# Swapping side chains on a minibinder for a MarR family regulator

The target is a DNA-binding MarR family transcriptional regulator from Microbacterium sp. AK009.

Target sequence: MTADSVSRAHTAGAVSGASQAQVEEALLNATPQAMTGALALVGIGTLVRKLLDERLGESGMSVRHLSVLGHVRGRPGMSMAELAQRIGITNQSMHTTVHQLLERGLIEPAGPLSRGRSSALRITPDGTHQLMQALNVVAEVDQIVNLDKHTTSAILDAAVRIAKR

Starting binder sequence: MFLLEVVLPDSDEELDRVFREAKKRYPYVLSKNGRIYALVPFSMTLEEAVRFFKELYPDAKIKELI

Predicted structure:
């Protein structure tokens, strides 16, 4: 019970012998490696998503619309739950997005509708055209992001490690 | 995008060949621990990717990671 108190007493003694700025600098120097890669990827991903949403928004699209269309085209017949899990959004958000795409005629039911198969979807010809137009926008953003092959390979390697954990 | 894991049973010798062919077709491909990983962009389909790897190595086992 007193080990934690002794550690805090040593920290308090160090604070009384050093300024608050000196203590903060020491703490920052002690923890720099734990944060950099993962938080940097989250931050960069947020910036890229915002730019994509801005450019796609000019045609009434979003990164979410693009991702759903792309997955439905790439692998027809996925359930809404599977789509939501793969895209990393809630089932509620997936239902909203799918409803919007259905209303716009970009996707359609993949076969005879039954209550047990309400999530079976396929892309329409209009959906394919819209997806390809959206991918042109992605290509423009890729030129701004401008990753080289070495960097892209390192990101892919990290994705494999995360996916296989 | 779809991230595929491709395993070539019973052949370490074919790994380099299949990897070289995959790099010609797919923008981002990795060879690691005896396996091939490929990103399938939204301009292509999973069915096309499975067909491509199976044509290169008929016994290939293909698993979707993401």
């Amino acid at each position: 019970m007193t080990a934690d108190s002794v550690s805090r007493a040593h920290t308090a003694g160090a604070v009384s012998g050093a300024s608050q700025a000196q203590v903060e600098e020491a703490l920052l120097n002690a923890t720099p490696q734990a944060m950099t890669g993962a938080l940097a990827l989250v931050g960069i991903g947020t910036l890229v998503r915002k730019l994509l949403d801005e450019r796609l928004g000019e045609s009434g699209m979003s990164v979410r619309h693009l991702s759903v269309l792309g997955h439905v085209r790439g692998r027809p017949g996925m359930s809404m739950a599977e789509l939501a899990q793969r895209i990393g959004i809630t089932n509620q958000s997936m239902h909203t997005t799918v409803h919007q795409l259905l209303e716009r005629g970009l996707i359609e039911p993949a076969g005879p509708l039954s209550r047990g198969r309400s999530s079976a979807l396929r892309i329409t010809p209009d959906g394919t055209h819209q997806l390809m137009q959206a991918l042109n926008v992605v290509a423009e953003v890729d030129q701004i992001v401008n990753l080289d092959k070495h960097t892209t390979s390192a990101i892919l390697d990290a994705a494999v490690r995360i996916a296989k954990r | 995008m779809f991230l595929l894991e491709v395993v070539l049973p019973d052949s370490d010798e074919e790994l380099d060949r299949v990897f070289r062919e995959a790099k010609k077709r797919y923008p981002y491909v990795l060879s690691k621990n005896g396996r091939i990983y490929a990103l399938v962009p939204f301009s292509m389909t999973l069915e096309e990717a499975v067909r491509f790897f199976k044509e290169l190595y008929p016994d290939a086992k293909i698993k979707e990671l993401i």

Every structure and binding outcome described here is a computational prediction, not a measurement.

## The binder's sheet and its neighbors

Trial 1. What does Leu39Tyr + Glu64Ile do to the starting binder?

Result: Predicted binding is weaker, so the starting binder remains the parent, the best design so far. Tyr39, on the third strand, reaches target Leu156. Ile64, on the fourth, lies against target Arg75 and Arg86 but cannot form glutamate's salt bridges to them, a loss that may outweigh the gain.

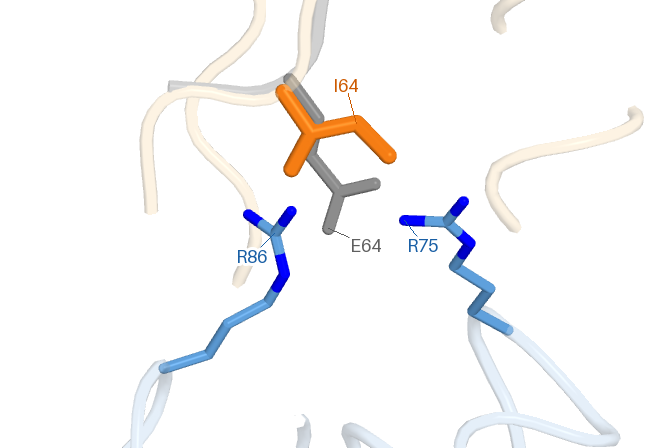
Glu64Ile beside target Arg75 and Arg86, with the old side chain gray, the new one orange and target residues blue. The close-ups each come from a single predicted structure, whose polar contacts are dashed; a bond that most other predictions lack is treated as absent in the text.

Trial 2. How does Leu3Asp + Met44Lys + Leu46Ile compare with the parent?

Result: It ranks lower. Binder position 3 trades a nonpolar contact with target Val160 for salt bridges to Arg75 and Arg86, while neighboring Phe2 shifts off target His71, Gly74 and Arg75. Positions 44 and 46 keep their contacts, so the rearranged N-terminus is the likelier cause.

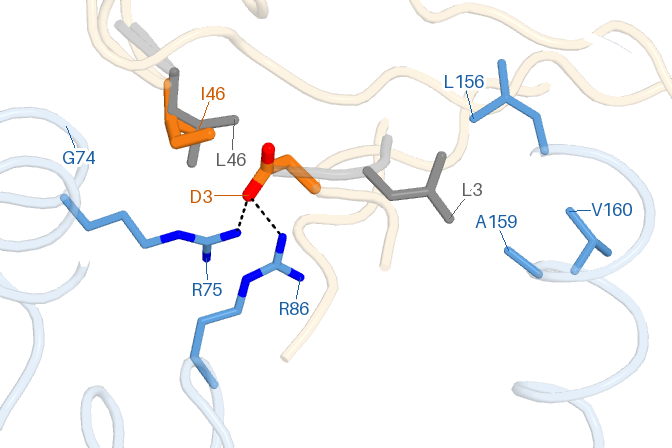
Leu46Ile and Leu3Asp with target Gly74, Arg75, Arg86 and Val160.

Trial 3. What follows from Tyr28His + Leu30Glu + Leu46Phe?

Result: These swaps are expected to hurt. His28 and Phe46 preserve the old contacts. Glu30, on the second strand, hydrogen-bonds to target Ser153 but leaves Asp157, and its charge may suit that acidic neighborhood less than leucine does.

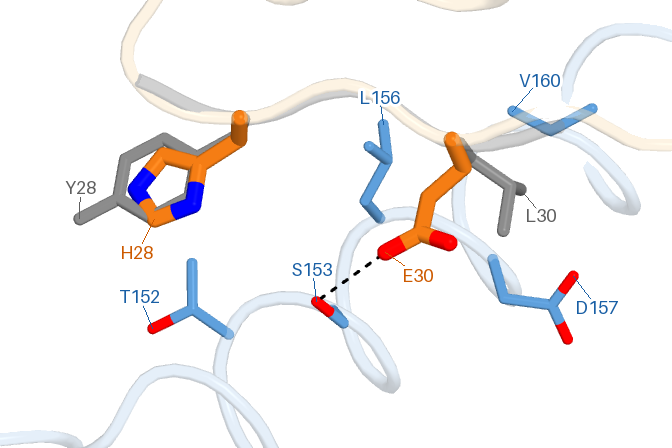
Leu30Glu and Tyr28His with target Thr152, Ser153, Leu156 and Asp157.

Trial 4. What is the effect of Glu5Tyr + Glu64Asp?

Result: The pair is expected to reduce affinity sharply. Asp64 still pairs with target Arg75 and Arg86, though the shorter side chain no longer rests against them. Tyr5 gives up the first strand's salt bridge to target Lys164 and finds no lasting replacement.

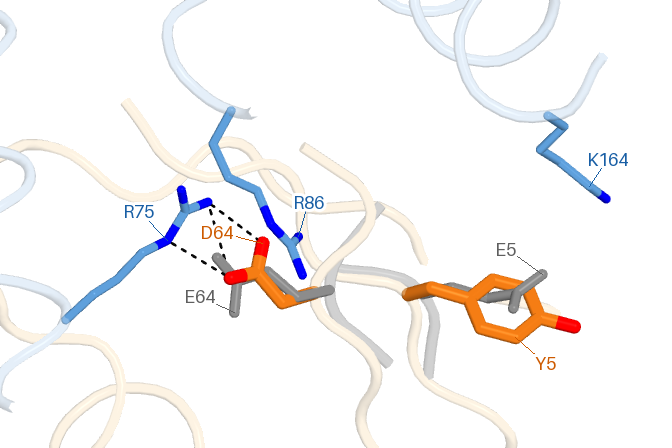
Glu64Asp and Glu5Tyr with target Arg75, Arg86 and Lys164.

Trial 5. How does Leu3Lys + Glu64Gln fare?

Result: Predicted binding is much weaker. Lys3 loses leucine's hold on target Val160, and neutral Gln64 touches Arg86 but forms no salt bridge. Binder Tyr37 also leaves target Lys164, so the damage appears widespread.

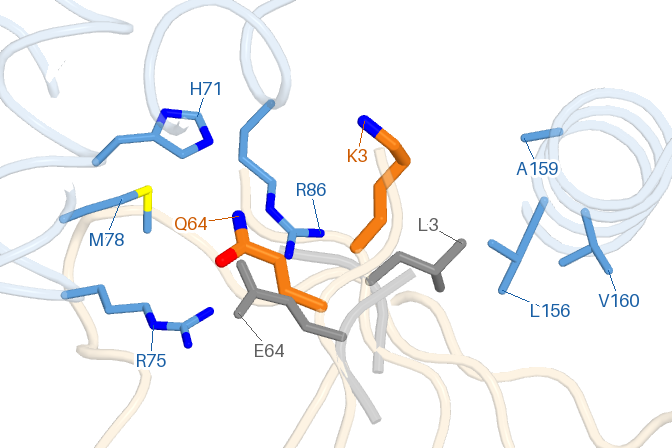
Glu64Gln and Leu3Lys with target Arg75, Arg86 and Val160.

## The binder's loops and adjoining strands

Trial 6. Where does Arg35Trp + Thr45Gln + Leu46Asp rank?

Result: Far lower than the parent. Trp35 removes a positive charge near target Lys164, Gln45 reaches Arg73, and Asp46 gains a salt bridge to Arg75. However, binder Phe42 loses its contact with target Leu135 and its backbone hydrogen bond to Arg73. Unsettling that loop may cost more than better charge pairing returns.

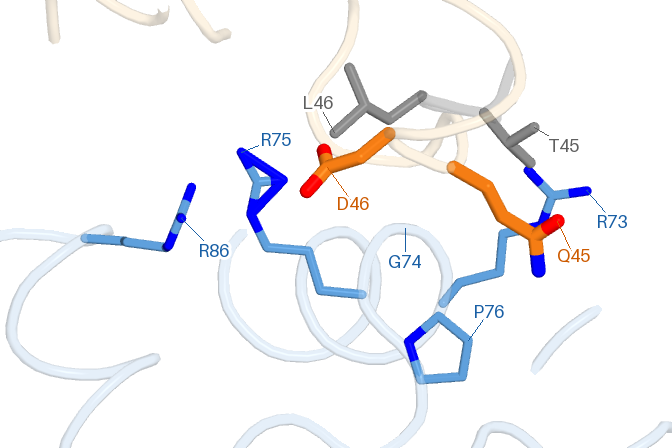
Leu46Asp and Thr45Gln with target Arg73, Gly74 and Arg75.

Trial 7. What does Tyr28Phe + Met44Asn + Ile66Met change?

Result: The set is predicted to be harmful. Phe28 still meets target Thr152, and positions 44 and 66 only graze the target before and after. Binder Leu46 slips off target Arg75, but the contacts offer little other explanation.

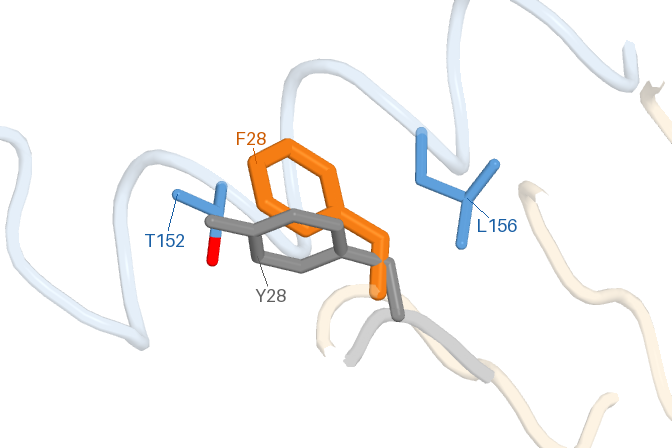
Tyr28Phe with target Thr152 and Leu156.

Trial 8. What happens with Met1Phe + Lys32Arg + Leu65Tyr?

Result: The design ranks far lower, and the model cannot place it reliably. In the parent, Met1 brushes target His71, Lys32 pairs with Asp157 close to Arg161, and Leu65 rests on Ala163. All the replacements are bulkier, but without a dependable structure none can be blamed.

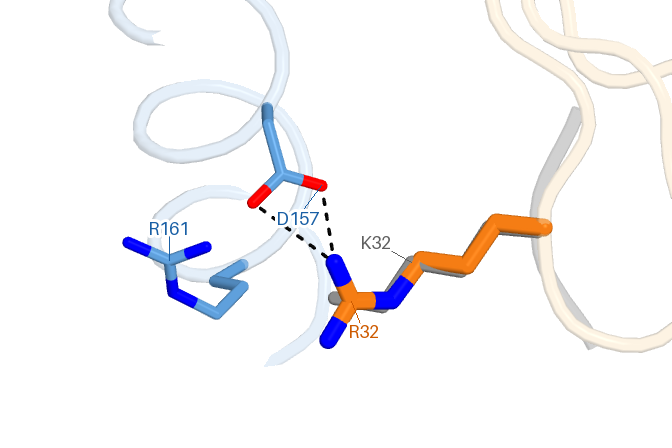
Lys32Arg with target Asp157 and Arg161.

Trial 9. How does the binder respond to Glu5Ile + Phe42Leu?

Result: These swaps are expected to hurt badly. The Phe42 ring sits among target Leu66, Ser67, Gly70, His71 and Leu135, whereas the smaller leucine retains only Gly70. Ile5 also forfeits the salt bridge to target Lys164, so both swaps may contribute.

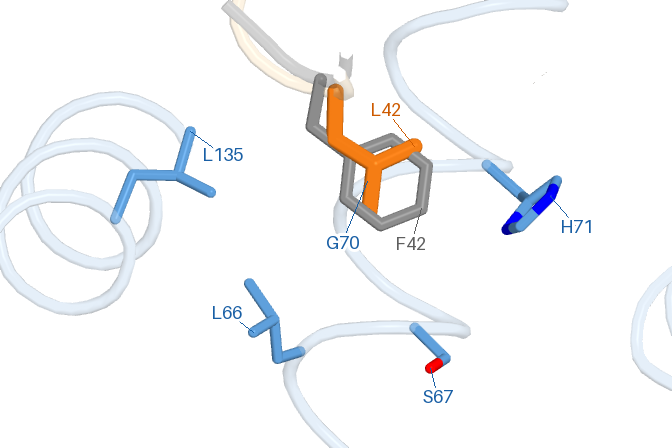
Phe42Leu with target Leu66, Ser67, Gly70, His71 and Leu135.

## Around target Lys164 and the Gly70 pocket

Trial 10. What comes of Tyr37Arg + Glu64Asp + Ile66Glu?

Result: Predicted binding is far weaker. Tyr37, on the third strand, lies across target Val160 and Lys164 and hydrogen-bonds to the lysine. Arginine keeps Val160 but brings a like charge toward Lys164, probably causing repulsion. Salt bridges from Asp64 and Glu66 to the target's arginines do not rescue the design.

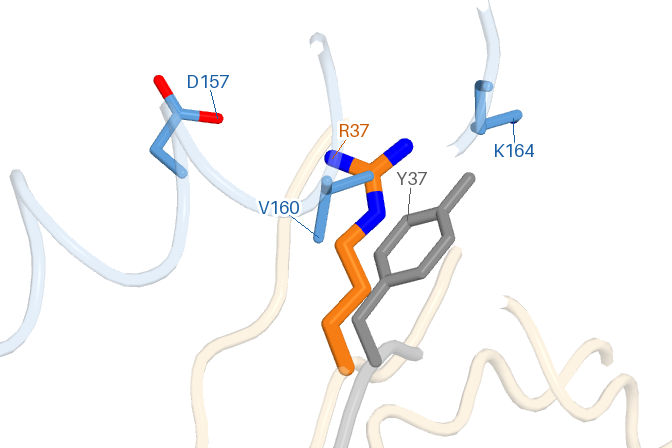
Tyr37Arg with target Asp157, Val160 and Lys164.

Trial 11. And Tyr37Asp + Glu64Tyr?

Result: This pair ranks much lower. Asp37 gains a salt bridge to target Lys164, but Tyr64 contacts Arg75 and Arg86 without balancing their charge. Binder Leu30 also leaves target Leu156. The new ion pair seems too little to cover these losses.

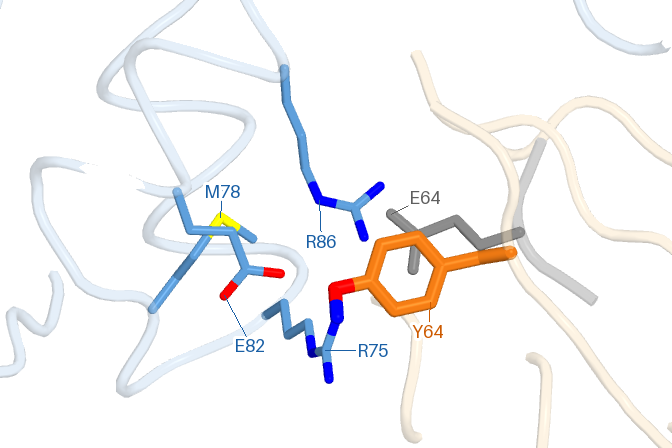
Glu64Tyr with target Arg75, Met78, Glu82 and Arg86.

Trial 12. What does Tyr37Arg + Ser43Leu do?

Result: It is predicted to be very harmful, and no trustworthy bound arrangement emerges. Arg37 could again repel target Lys164. Leucine might also crowd the spot where Ser43 skims target Arg73, Met132 and Leu135, though both ideas are conjecture.

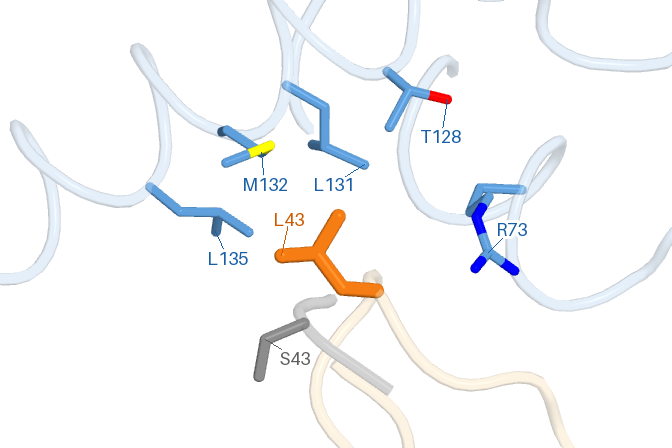
Ser43Leu with target Arg73, Leu131, Met132 and Leu135.

Trial 13. How does Tyr37Asn + Phe42Met + Glu64Ser compare?

Result: The combination is expected to reduce affinity greatly. Asn37 no longer engages target Lys164, and Ser64 offers the arginines hydrogen bonds in place of salt bridges. Flexible Met42 covers part of the ring's pocket but misses target Leu66 and His71.

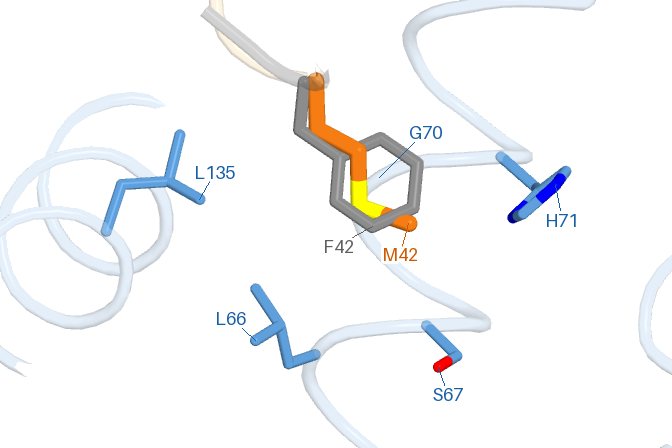
Phe42Met with target Leu66, Ser67, Gly70, His71 and Leu135.

Trial 14. What is the outcome of Phe42Pro + Glu64Ile?

Result: Predicted binding is weaker. Pro42 keeps the backbone hydrogen bond to target Arg73 and touches Leu135, but vacates the rest of the pocket. Ile64 hardly reaches Arg75 and Arg86. The contacts do not explain why the drop is smaller than in the other trials at position 42.

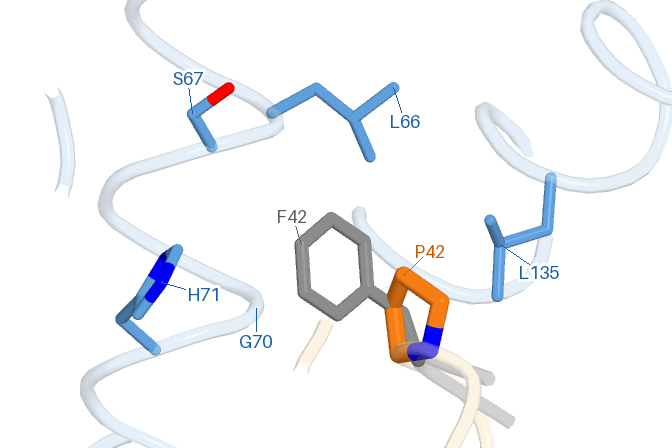
Phe42Pro with target Leu66, Ser67, Gly70, His71 and Leu135.

Trial 15. How does Glu5Arg + Glu64Asp rank?

Result: It ranks far lower. Asp64 preserves its salt bridges, but Arg5 cannot pair with target Lys164, and binder Tyr37 lets go of that lysine too. Tyrosine, isoleucine and arginine at position 5 all accompany large drops, suggesting that the acid matters.

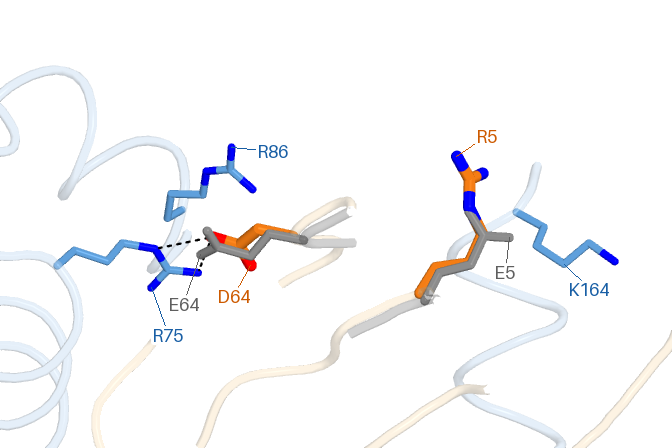
Glu64Asp and Glu5Arg with target Arg75, Arg86 and Lys164.

Trial 16. What follows from Phe42Ile + Ser43Glu?

Result: The swaps are expected to hurt considerably. Branched Ile42 touches target Leu66, Gly70 and Leu131 but loses Ser67, His71 and Leu135. Glu43 takes over the Leu135 contact and the backbone bond to Arg73, apparently a poor substitute for a well-seated ring.

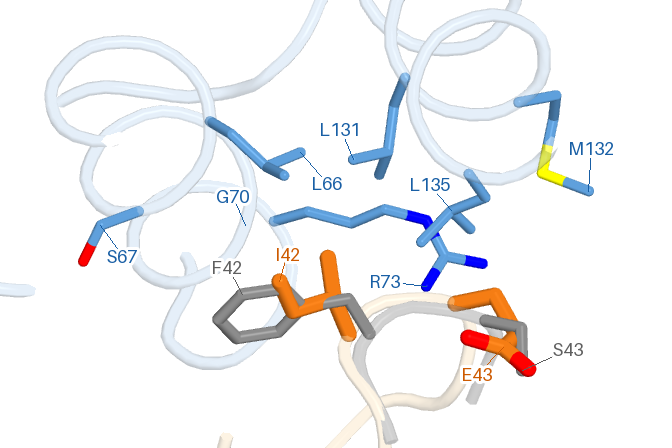
Phe42Ile and Ser43Glu with target Leu66, Gly70, Arg73, Leu131 and Leu135.

## Along the target helix from Lys149 to Arg161

Trial 17. What is the effect of Pro27Lys + Tyr28Gly + Leu39Ile?

Result: The set is expected to enhance affinity, and this design becomes the parent. Gly28 gives up tyrosine's contact with target Thr152, which Lys27 now brushes. Ile39 meets target Leu156, where leucine had no lasting contact, and binder Leu65 reaches Lys164. Glu64 rests less on Arg86 but keeps its salt bridges. Closer nonpolar packing may explain the gain, though no swap is tested alone.

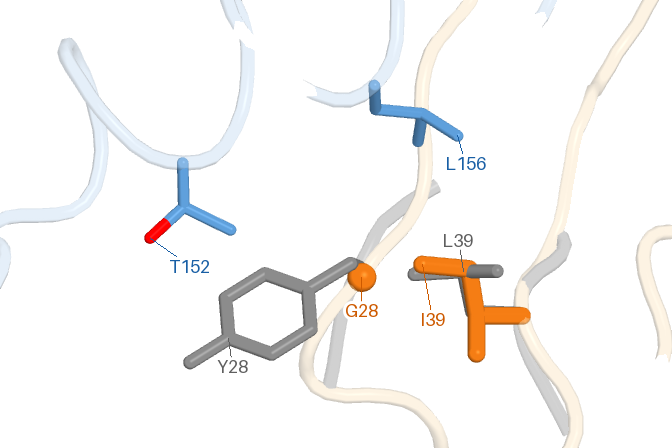
Tyr28Gly and Leu39Ile with target Thr152 and Leu156.

Trial 18. How does Lys32Glu + Glu64Ala fare against the new parent?

Result: Predicted binding is much weaker, and the parent stays. Glu32 turns a salt bridge with target Asp157 into a meeting of like charges. Ala64 cannot pair with Arg75 or Arg86, and binder Glu5 loses its bridge to target Lys164 as well.

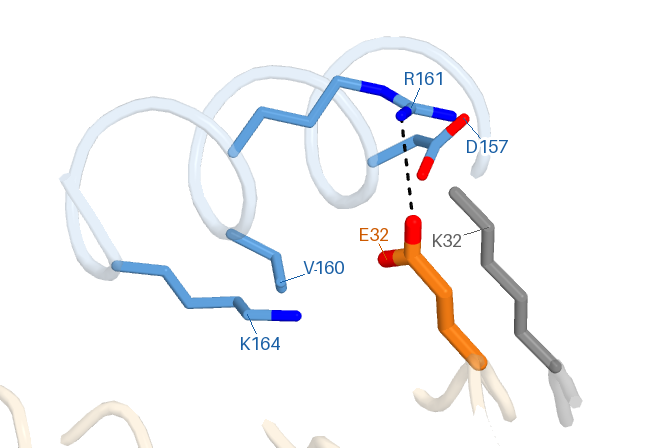
Lys32Glu with target Asp157, Arg161 and Lys164.

Trial 19. What does Lys23Glu + Ala38Thr do?

Result: The pair is predicted to be helpful and is carried forward. Lys23, on the binder's first helix, had no stable partner, whereas glutamate forms a salt bridge with target Lys149. Thr38 lightly touches target Leu156, and binder Leu3 gains Ala159. The new ion pair is a plausible cause, but its share cannot be separated.

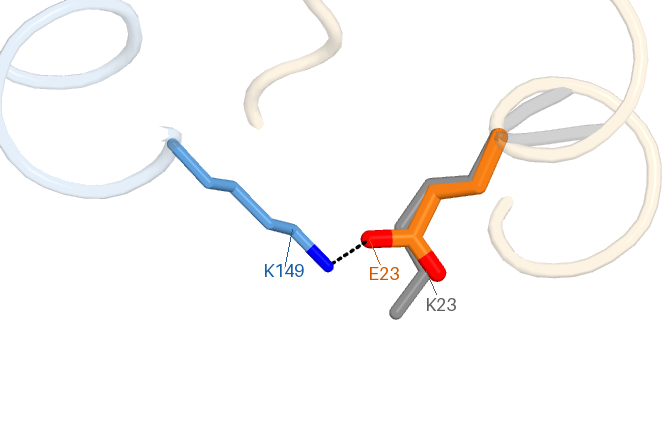
Lys23Glu with target Lys149.

## What this target wants from a binder

The best design overall carries Lys23Glu + Pro27Lys + Tyr28Gly + Ala38Thr + Leu39Ile. It ranks higher than the starting binder, and its interface is predicted with confidence.

Final binder sequence: MFLLEVVLPDSDEELDRVFREAEKRYKGVLSKNGRIYTIVPFSMTLEEAVRFFKELYPDAKIKELI

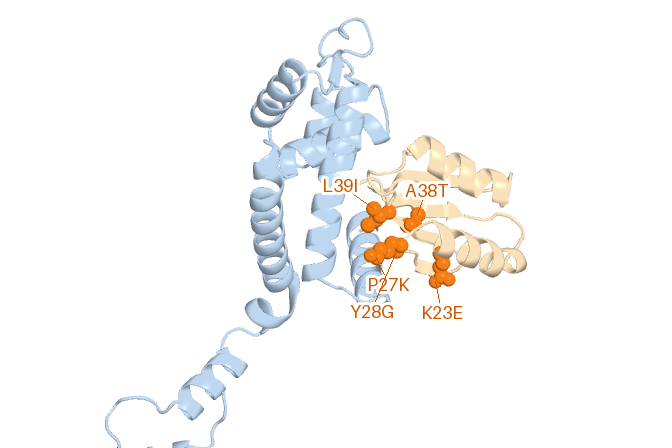
The final complex, with the target pale blue, the binder pale orange and side chains that differ from the start shown as orange spheres.

Because swaps come in groups, the lessons for single positions are inferences. The predictions favor an aromatic ring at binder position 42, filling the pocket between target Leu66, His71 and Leu135. Nearby, binder Phe2 covers target His71, Gly74, Arg75 and Met78, while Leu46 makes a backbone hydrogen bond to Gly74.

Along the target helix from Leu156 to Ala163, they favor nonpolar side chains at binder positions 3, 30, 39 and 65, with Tyr37 spanning target Val160 and Lys164. Position 28 needs no ring when changed together with 27 and 39.

Around these patches, the predictions favor complementary charges: binder Glu64 for target Arg75 and Arg86, Glu5 for Lys164, Glu23 for Lys149, and Lys32 for Asp157. They disfavor removing those pairs, placing like charges opposite target Asp157 or Lys164, replacing the Phe42 ring with an aliphatic side chain, and gaining a salt bridge at the expense of established packing.